A tryptophan, with its broad two-ring side chain, sits on a strand beside a loop rich in charged and polar residues. Together they form much of the site considered here, on a SpoU-type tRNA/rRNA methyltransferase domain-containing protein from the Patescibacteria group. The binder is a nanobody. All structures here are models, and every effect on binding is a prediction drawn from them.

Target sequence: MSSGASASKELSLILHNIRSAHNVGSIFRTADAAGVFHIYLAGYTPAPVDRFNRENSKISKVALGAEKNVPWSCHEKTEGLIAELEKEGYFIIALEQDKNSKDYKKVTLKRKNVLILGEETSGIERNILDSCDLIAEIPMIGAKESLNVSVAAGIAVFRMIDG

Starting nanobody: EVQLVESGGGLVQPGGSLRLSCTASGMILGTYNMGWYRQAPGNQRELAATILPDGSLKYADSVKGRFTISRDKNTVYLQMNSLKPEDTAVYYCHLLLMSPGIILAMYWGQGTQVTVSS

The predicted pose of the binder on its target:
Amino acid sequence: MSSGASASKELSLILHNIRSAHNVGSIFRTADAAGVFHIYLAGYTPAPVDRFNRENSKISKVALGAEKNVPWSCHEKTEGLIAELEKEGYFIIALEQDKNSKDYKKVTLKRKNVLILGEETSGIERNILDSCDLIAEIPMIGAKESLNVSVAAGIAVFRMIDG
Amino acid sequence: EVQLVESGGGLVQPGGSLRLSCTASGMILGTYNMGWYRQAPGNQRELAATILPDGSLKYADSVKGRFTISRDKNTVYLQMNSLKPEDTAVYYCHLLLMSPGIILAMYWGQGTQVTVSS
């Protein structure tokens, strides 16, 4: 089974300035299982290999081969990537707690979609959020304002694909 | 958009030789590494050999001295000599693209089986 989208709706991910190789590897595992079409590693997000084909063992130990099944690419600037994807007809969704956000359960995917996941502590900058078509949030009941990014990815990705 | 077509796999006795080839096609804008990964049963895919854009060569320690990678335009070749049962694997052609706007993108072929047994 290919690692692409399994239904008429396609979902890809932008990992925007994710610091932790462990989180990147975990997100690859989730993406492979869910049939994510492509992972865009943006900004300083670490990649599974460098330009000399040297493996990032911190990613591979967690991803366990998923990083070789799910297509991926590295991009220097997230805003430029968003602009290119918009030209290709992608619906751009940011996953973030924000005053203008919509409950992730109420998001209706288009044919081609990209979900942006942000830096572990600082999240997604305002200029990036303003470039998105939609800001989705996972509603929180407890005292904490946010989830670990790999956990948030798992919740959002499977809910959005299964809808 | 980049497509990789590999060939040359097969069954060979220990000590034998095989030559794999892989041709890249499609829109290739930029520089790239091109070469081979392999995946033995029960293992993860690992780099075997690759050619970098400056022509330098990189080999896994397990194949140094026995495998020779070379390139002619958009085709890379892997000459595999003194083959051992441990070389049994699916060999995947790969291309690691570096282009304006895209720092890295990894592409894979469909894989070709190499089996070394008596």
């Amino acid at each position: 089974m290919s690692s692409g989208a399994s239904a008429s709706k396609e979902l890809s991910l932008i990992l925007h300035n994710i610091r932790s190789a462990h989180n990147v590897g975990s997100i690859f595992r989730t993406a492979d299982a869910a049939g994510v079409f492509h992972i865009y590693l943006a900004g300083y997000t670490p990649a599974p290999v460098d330009r000399f084909n040297r493996e990032n063992s911190k990613i591979s130990k967690v991803a366990l081969g998923a990083e070789k099944n799910v297509p991926w690419s590295c991009h220097e600037k997230t805003e430029g990537l968003i602009a290119e994807l918009e030209k290709e007809g992608y619906f751009i969704i940011a996953l973030e707690q924000d005053k203008n956000s919509k409950d992730y359960k109420k998001v209706t995917l288009k044919r081609k979609n990209v979900l942006i996941l942000g830096e572990e502590t600082s999240g997604i900058e305002r200029n990036i959020l303003d470039s998105c078509d939609l800001i989705a949030e996972i509603p929180m009941i407890g005292a904490k304002e946010s989830l670990n990014v790999s956990v948030a990815a798992g919740i959002a990705v499977f809910r959005m694909i299964d809808g | 958009e980049v497509q990789l077509v590999e060939s040359g796999g097969g069954l060979v006795q220990p000590g034998g030789s095989l030559r794999l080839s892989c041709t890249a096609s499609g829109m290739i804008l930029g520089t790239y590494n091109m070469g081979w990964y392999r995946q033995a049963p029960g293992n993860q895919r690992e780099l075997a050999a690759t050619i970098l854009p400056d022509g330098s060569l990189k080999y896994a320690d397990s194949v140094k001295g026995r495998f020779t990678i070379s390139r002619d335009k958009n085709t890379v070749y892997l000459q595999m000599n003194s083959l051992k049962p441990e070389d049994t694997a699916v060999y995947y052609c790969h291309l690691l693209l570096m282009s304006p706007g895209i720092i890295l993108a990894m592409y894979w072929g469909q894989g070709t089986q190499v089996t070394v047994s008596s």

Residues are numbered sequentially along each chain, without an antibody numbering scheme. Substitutions are always in the binder, and each step is compared with the working design, the best one so far.

At the start, the binder's CDR3 loop lies along the target strand running from Trp72 to His75. The binder's Ile103 and Leu104 form backbone hydrogen bonds with the target's Cys74, and Leu104 also reaches the target loop that spans Val49 to Glu55. CDR1 and CDR2 meet the same loop, while framework residues rest against the target's Leu64 and Lys68.

Step 1. What happens when M98Q and L104Q are made together in CDR3?

Prediction: The modelled interface deteriorates sharply, and the starting sequence remains the working design. The binder's Met98 normally lies against the target's Arg51, while Leu104 nestles among the target's Asp50, Arg51, Trp72 and Cys74. With both changed to glutamine, the model cannot place the binder reliably. Losing nonpolar packing is a plausible cause, but there are no new contacts to inspect, and neither substitution is tested alone.

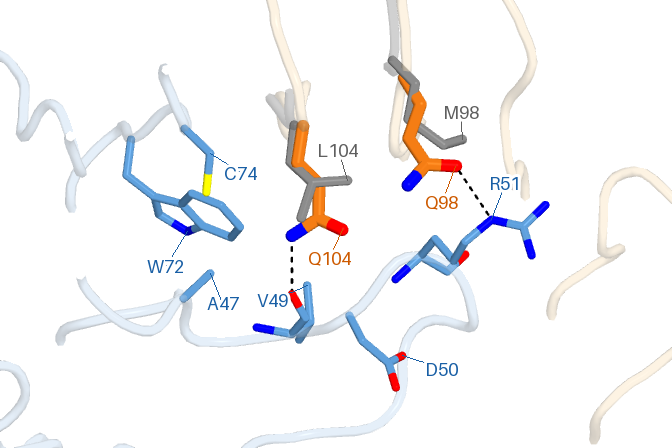
L104Q and M98Q near the target's Asp50, Arg51, Trp72 and Cys74, with old side chains in gray, new ones in orange and target residues in blue. These views use one predicted model apiece and draw its polar contacts as dashes; some don't hold up in repeat predictions, and the text doesn't count them.

Step 2. How does the design fare with the neighboring CDR3 substitutions I103L and L104Q?

Prediction: The calculation strongly disfavors the pair, and it is dropped. The binder's Ile103 lies against the target's Cys74, His75 and Glu76. Leucine keeps its size and nonpolar character but moves the branch point, whereas glutamine at 104 puts a polar amide beside the target's Trp72. Again no dependable pose emerges. L104Q is common to both steps so far, which makes it a suspect without proving the case.

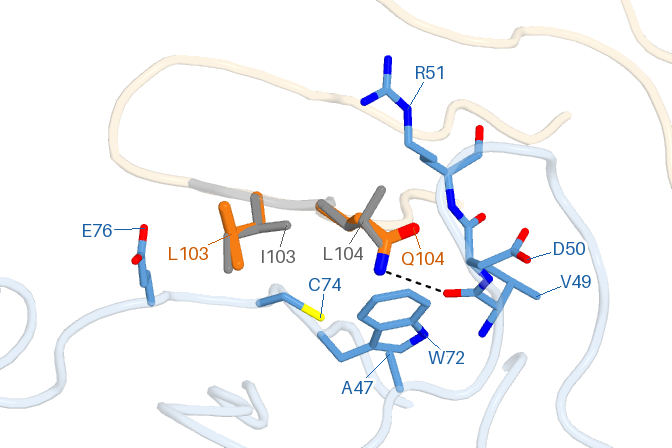
L104Q and I103L with the target's Arg51, Trp72, Cys74 and Glu76.

Step 3. What if G101K, also in CDR3, joins I103L and L104Q?

Prediction: This variant scores far below the working design, which stays as it is. The binder's Gly101 had a backbone hydrogen bond to the target's His75, whereas Lys101 only grazes His75 and Glu84. Leu103 keeps the contacts of isoleucine. Gln104 holds on to the target's Asp50, Trp72 and Cys74, and exchanges packing on Arg51 for hydrogen bonds to the backbone of Val49 and Arg51.

Elsewhere, the binder's Arg45 gains hydrogen bonds to the target's Lys68 and Asn69, and its Met106 pairs with the backbone of the target's Trp72. These gains do not explain the result. Polar groups give up bonds to water on entering an interface, so a new hydrogen bond need not be a net benefit.

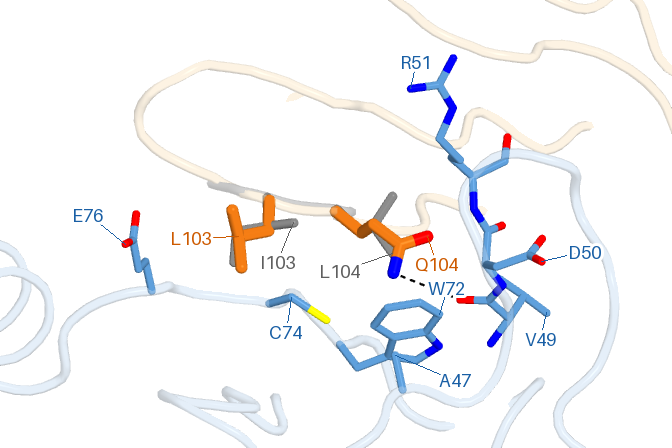
L104Q and I103L beside the target's Val49, Asp50, Arg51, Trp72 and Cys74.

Step 4. What is the effect of combining M98Q with I103L?

Prediction: By the model, this design is much less likely to bind, and it is set aside. Locally, little seems amiss: Gln98 hydrogen-bonds to the target's Arg51, Leu103 keeps its strand contacts, and the binder's Arg45 gains bonds to the target's Lys68 and Asn69. The losses lie farther off. The binder's Asn33 loses its hydrogen bond to the target's Asn53, and the binder's Thr50 and Leu52 come away from the target's Asn53 and Phe52, respectively. A looser hold on that loop may account for the drop.

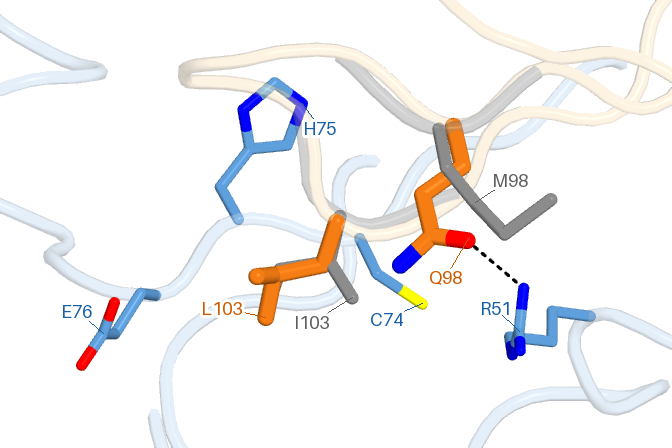
I103L and M98Q with the target's Arg51, Cys74, His75 and Glu76.

Step 5. How do M98Q, I103L and L104Q behave as a trio?

Prediction: They score far below the working design and are not kept. The changes affect the binder's packing on both the target's Arg51 and the strand around Cys74, and the model finds no convincing placement. Step 4 differs only in retaining Leu104 and still yields a pose, which suggests that this leucine helps seat CDR3.

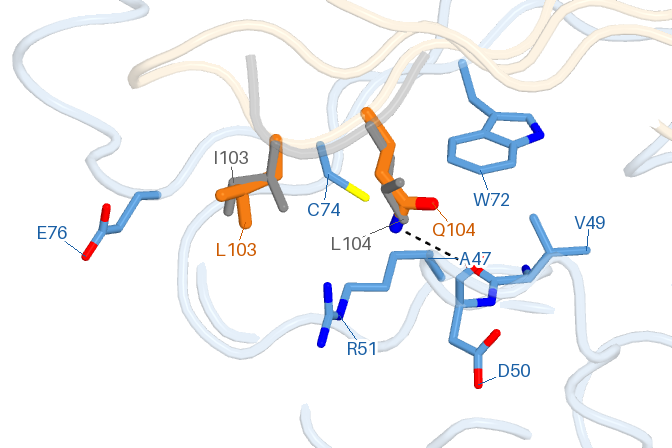
L104Q and I103L near the target's Asp50, Arg51, Trp72, Cys74 and Glu76.

Step 6. What comes of introducing tyrosines through N33Y in CDR1 and L96Y and I103Y in CDR3?

Prediction: The modelled interface deteriorates severely, leaving the working design unchanged. The binder's Asn33 had hydrogen-bonded to the target's Asn53 and the backbone of Arg51, Leu96 had rested on the target's Val49 and Arg51, and Ile103 had lined the strand. No reliable pose remains. Bulky rings at 33 and 96 could crowd the target loop, though the effects of the three substitutions cannot be separated.

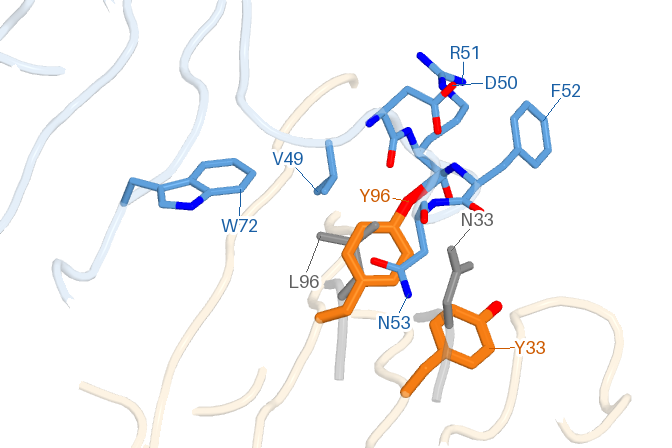
L96Y and N33Y beside the target's Val49, Arg51, Phe52 and Asn53.

Step 7. How does the interface respond to T50V and L52M in CDR2?

Prediction: The variant scores about level with the working design and does not replace it. The binder's Val50 touches the target's Asn53 as threonine did, and its Met52 takes over leucine's place against the target's Phe52. The binder's Arg45 adds a backbone hydrogen bond to the target's Lys68. Valine resembles threonine in shape and methionine is flexible and nonpolar, which probably lets the same packing persist.

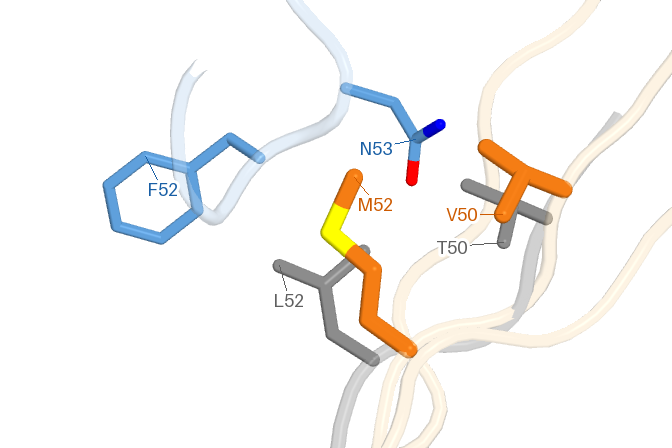
T50V and L52M with the target's Phe52 and Asn53.

Step 8. What results from P53S in CDR2 together with M98Q and I103Y in CDR3?

Prediction: The modelled interface improves, and all three substitutions enter the working design. The binder's residue 53 has no lasting contact with the target as either proline or serine. Gln98 lies against the target's Arg51 as methionine did. Tyr103 keeps its backbone bond and packing with the target's Cys74 but gives up His75 and Glu76, while the binder's Arg45 gains a hydrogen bond to the backbone of the target's Lys68.

The contacts offer no clear explanation. Removing proline might let CDR2 settle differently, but no substitution can be credited individually. M98Q and I103Y both appeared in disfavored variants earlier, so their company evidently matters.

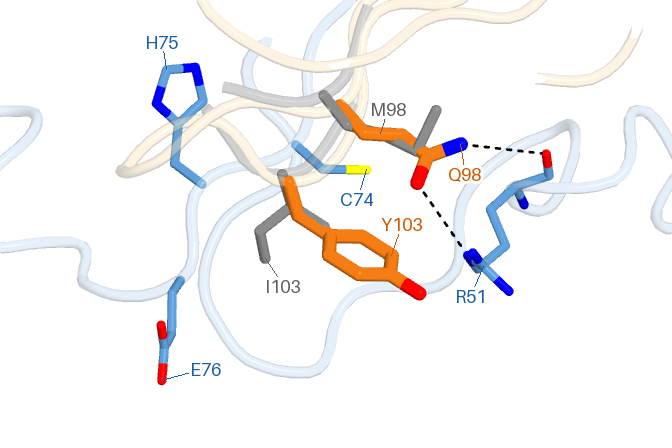
I103Y and M98Q near the target's Arg51, Cys74, His75 and Glu76.

Step 9. How do L52F in CDR2 and G101L in CDR3 affect the design?

Prediction: The pair is heavily disfavored by the calculation, so the step 8 design stays. The binder's new phenylalanine still meets the target's Phe52. Gly101, which in this working design only brushes the target's Cys74, His75 and Glu76, becomes a leucine that brushes His75. However, the pose shifts, and the binder's Lys58 loses a hydrogen bond to the backbone of the target's Phe52. A rigid ring may fit less easily at binder position 52 than leucine or methionine, although G101L could also contribute.

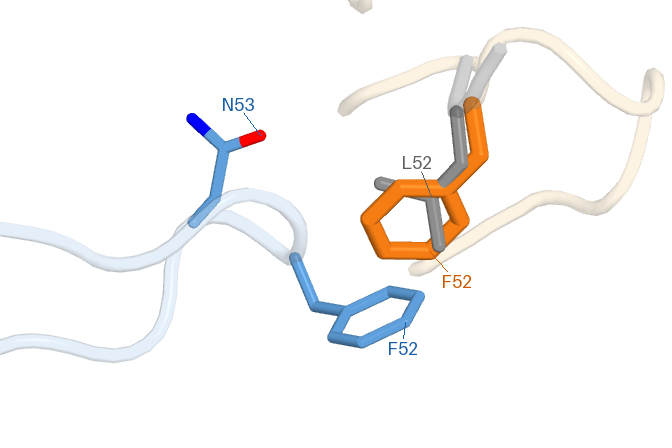
L52F beside the target's Phe52 and Asn53.

Step 10. What follows from G101K and Y103L in CDR3?

Prediction: The calculation favors the pair, and both join the working design. Lys101 only skims the target's His75. Leu103 keeps the backbone bond and packing with the target's Cys74 and restores contact with His75 and Glu76, although the binder's Ile102 comes away from His75. Leucine may follow this strand more closely than tyrosine, but the lysine could share the credit. The variant differs from that of step 4 only by P53S and G101K, showing how much lightly engaged positions can matter.

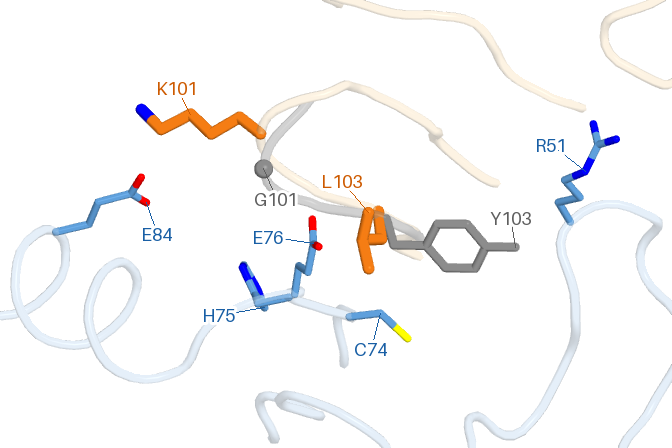
Y103L and G101K with the target's Cys74, His75, Glu76 and Glu84.

Step 11. What do S99G and L104Q in CDR3 do to the interface?

Prediction: The modelled interface is essentially no better or worse, and the step 10 design is retained. Binder position 99 makes no persistent target contact either way. Gln104 keeps its contacts with the target's Trp72 and Cys74, trading packing on Asp50 and Arg51 for a hydrogen bond to the backbone of Val49. The binder's Ile102 returns to the target's His75. Glutamine is therefore tolerable at 104 in this setting, perhaps because glycine lets CDR3 adjust.

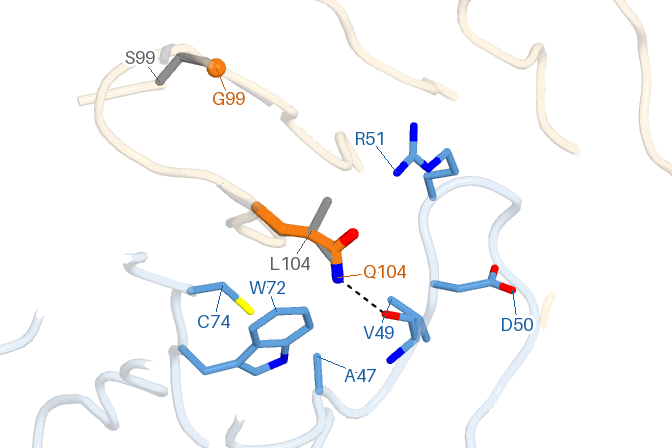
L104Q and S99G with the target's Val49, Asp50, Arg51, Trp72 and Cys74.

Step 12. What happens with L57P in CDR2 alongside L104Q?

Prediction: The variant scores below the working design and is discarded. Neither leucine nor proline at binder position 57 stays in touch with the target. Gln104 replaces packing on the target's Arg51 with hydrogen bonds to the backbone of Val49 and Arg51, keeping Asp50, Trp72 and Cys74, and the binder's Ile102 regains the target's His75. Proline might strain CDR2, or the amide may not make up for leucine; the contacts do not decide.

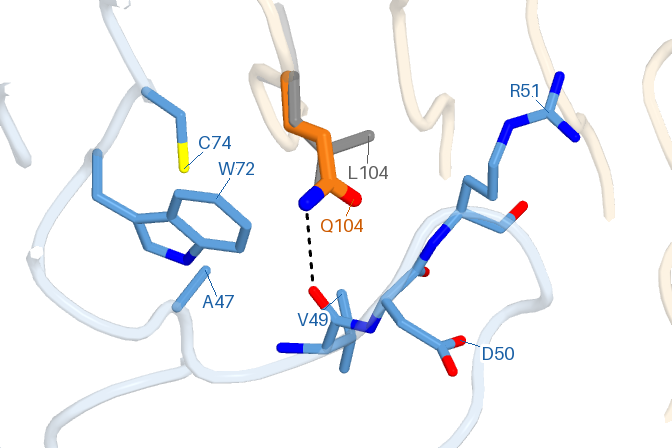
L104Q near the target's Val49, Asp50, Arg51, Trp72 and Cys74.

Step 13. How does CDR3 respond to K101I, L104W and A105L?

Prediction: By the model, binding becomes far less likely, and none is kept. Ile101 grazes the target's His75 as lysine did, and Leu105 rests on the target's Ser73 as alanine did. Trp104 retains the target's Asp50, Arg51 and Cys74 but loses Trp72. The binder's Tyr37 gains a hydrogen bond to the target's Glu55, and its Thr50 regains the target's Asn53. Tryptophan may be too large to settle where leucine sits, though the other substitutions could contribute.

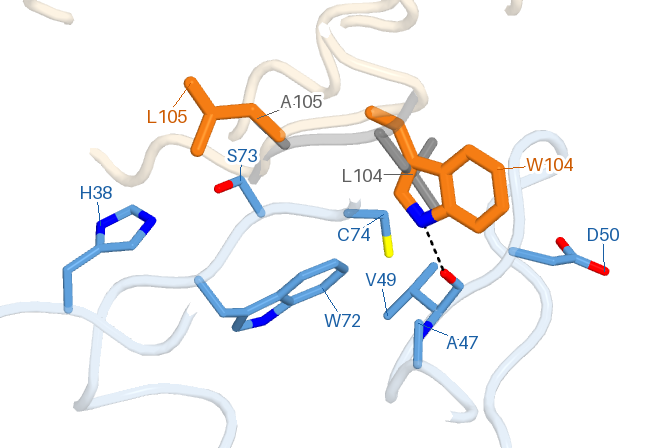
L104W and A105L beside the target's Asp50, Trp72, Ser73 and Cys74.

Step 14. What is the effect of L52F in CDR2 with L96Y and L104P in CDR3?

Prediction: The modelled interface deteriorates drastically, and the working design stands. The binder's Leu52 had met the target's Phe52, Leu96 had lain on the target's Val49, Arg51 and Asn53, and Leu104 had bridged loop and strand. No trustworthy pose is found. Proline lacks a backbone amide hydrogen and could disrupt pairing with the target's Cys74, while L52F and L96Y have each appeared in a strongly disfavored variant before.

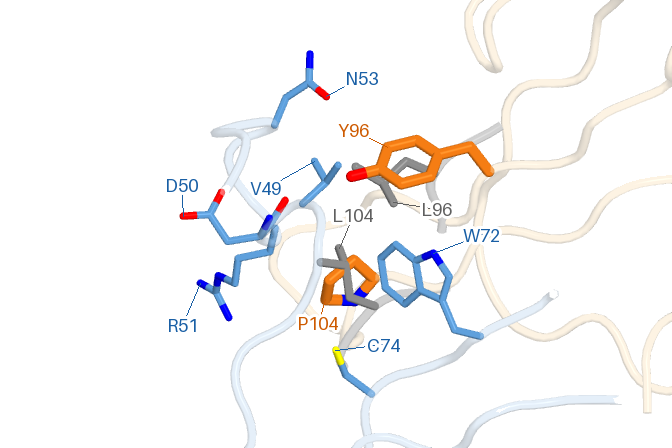
L104P and L96Y with the target's Val49, Arg51, Asn53, Trp72 and Cys74.

Step 15. What comes of pairing L29Y in CDR1 with L104Q?

Prediction: The calculation disfavors the pair, and it is not adopted. Binder position 29 has no sustained target contact before or after. Gln104 makes the same exchange as in step 12, giving up packing on the target's Arg51 for hydrogen bonds to the backbone of Val49 and Arg51, while the binder's Thr50 regains the target's Asn53. The repeated decline suggests a cost to glutamine in this background, although an indirect effect of L29Y cannot be excluded.

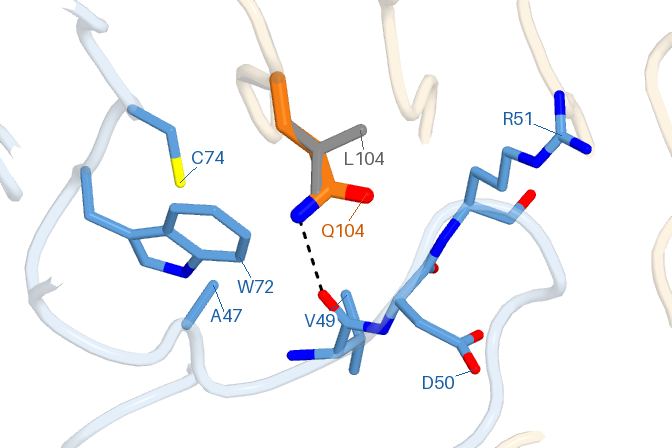
L104Q beside the target's Val49, Asp50, Arg51, Trp72 and Cys74.

The best design overall is that of step 10, carrying P53S, M98Q, G101K and I103L relative to the start. It scores above the starting nanobody, and its interface is modelled with confidence.

Final nanobody: EVQLVESGGGLVQPGGSLRLSCTASGMILGTYNMGWYRQAPGNQRELAATILSDGSLKYADSVKGRFTISRDKNTVYLQMNSLKPEDTAVYYCHLLLQSPKILLAMYWGQGTQVTVSS

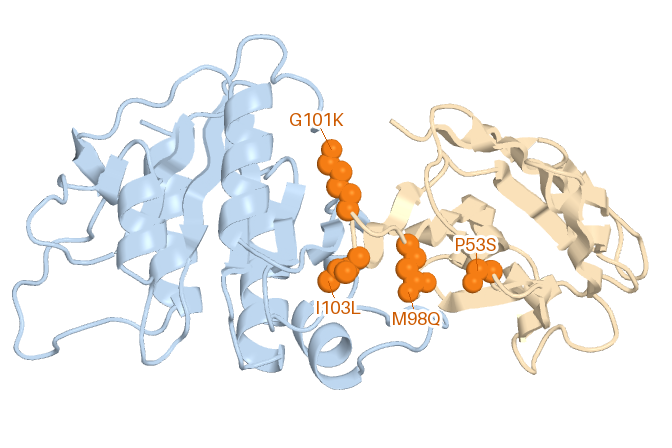
The whole final complex, with the target in pale blue, the binder in pale orange and side chains that differ from the start as orange spheres.

For this target, the predictions favor a CDR3 that pairs with the backbone of the target's Cys74 through binder positions 103 and 104. Leucine suits both, following the strand at 103 and reaching the target's Asp50, Arg51 and Trp72 at 104. Variants with glutamine at 104 at best break even, and those with tryptophan or proline there score far lower.

Against the target loop, the favored binder keeps Asn33 and Tyr37 for hydrogen bonds to Asn53, leucine at 96, and leucine or methionine at 52 against the target's Phe52. Gln98 and Lys101 do well in a background with Ser53, but not in the combinations tried without it. The framework's Arg45 and Trp108 rest on the target's Lys68, though neither was varied. The predictions argue against aromatic rings at binder positions 33, 52 and 96, with the caveat that each was tried only alongside other substitutions, and against counting on extra hydrogen bonds to make up for lost packing.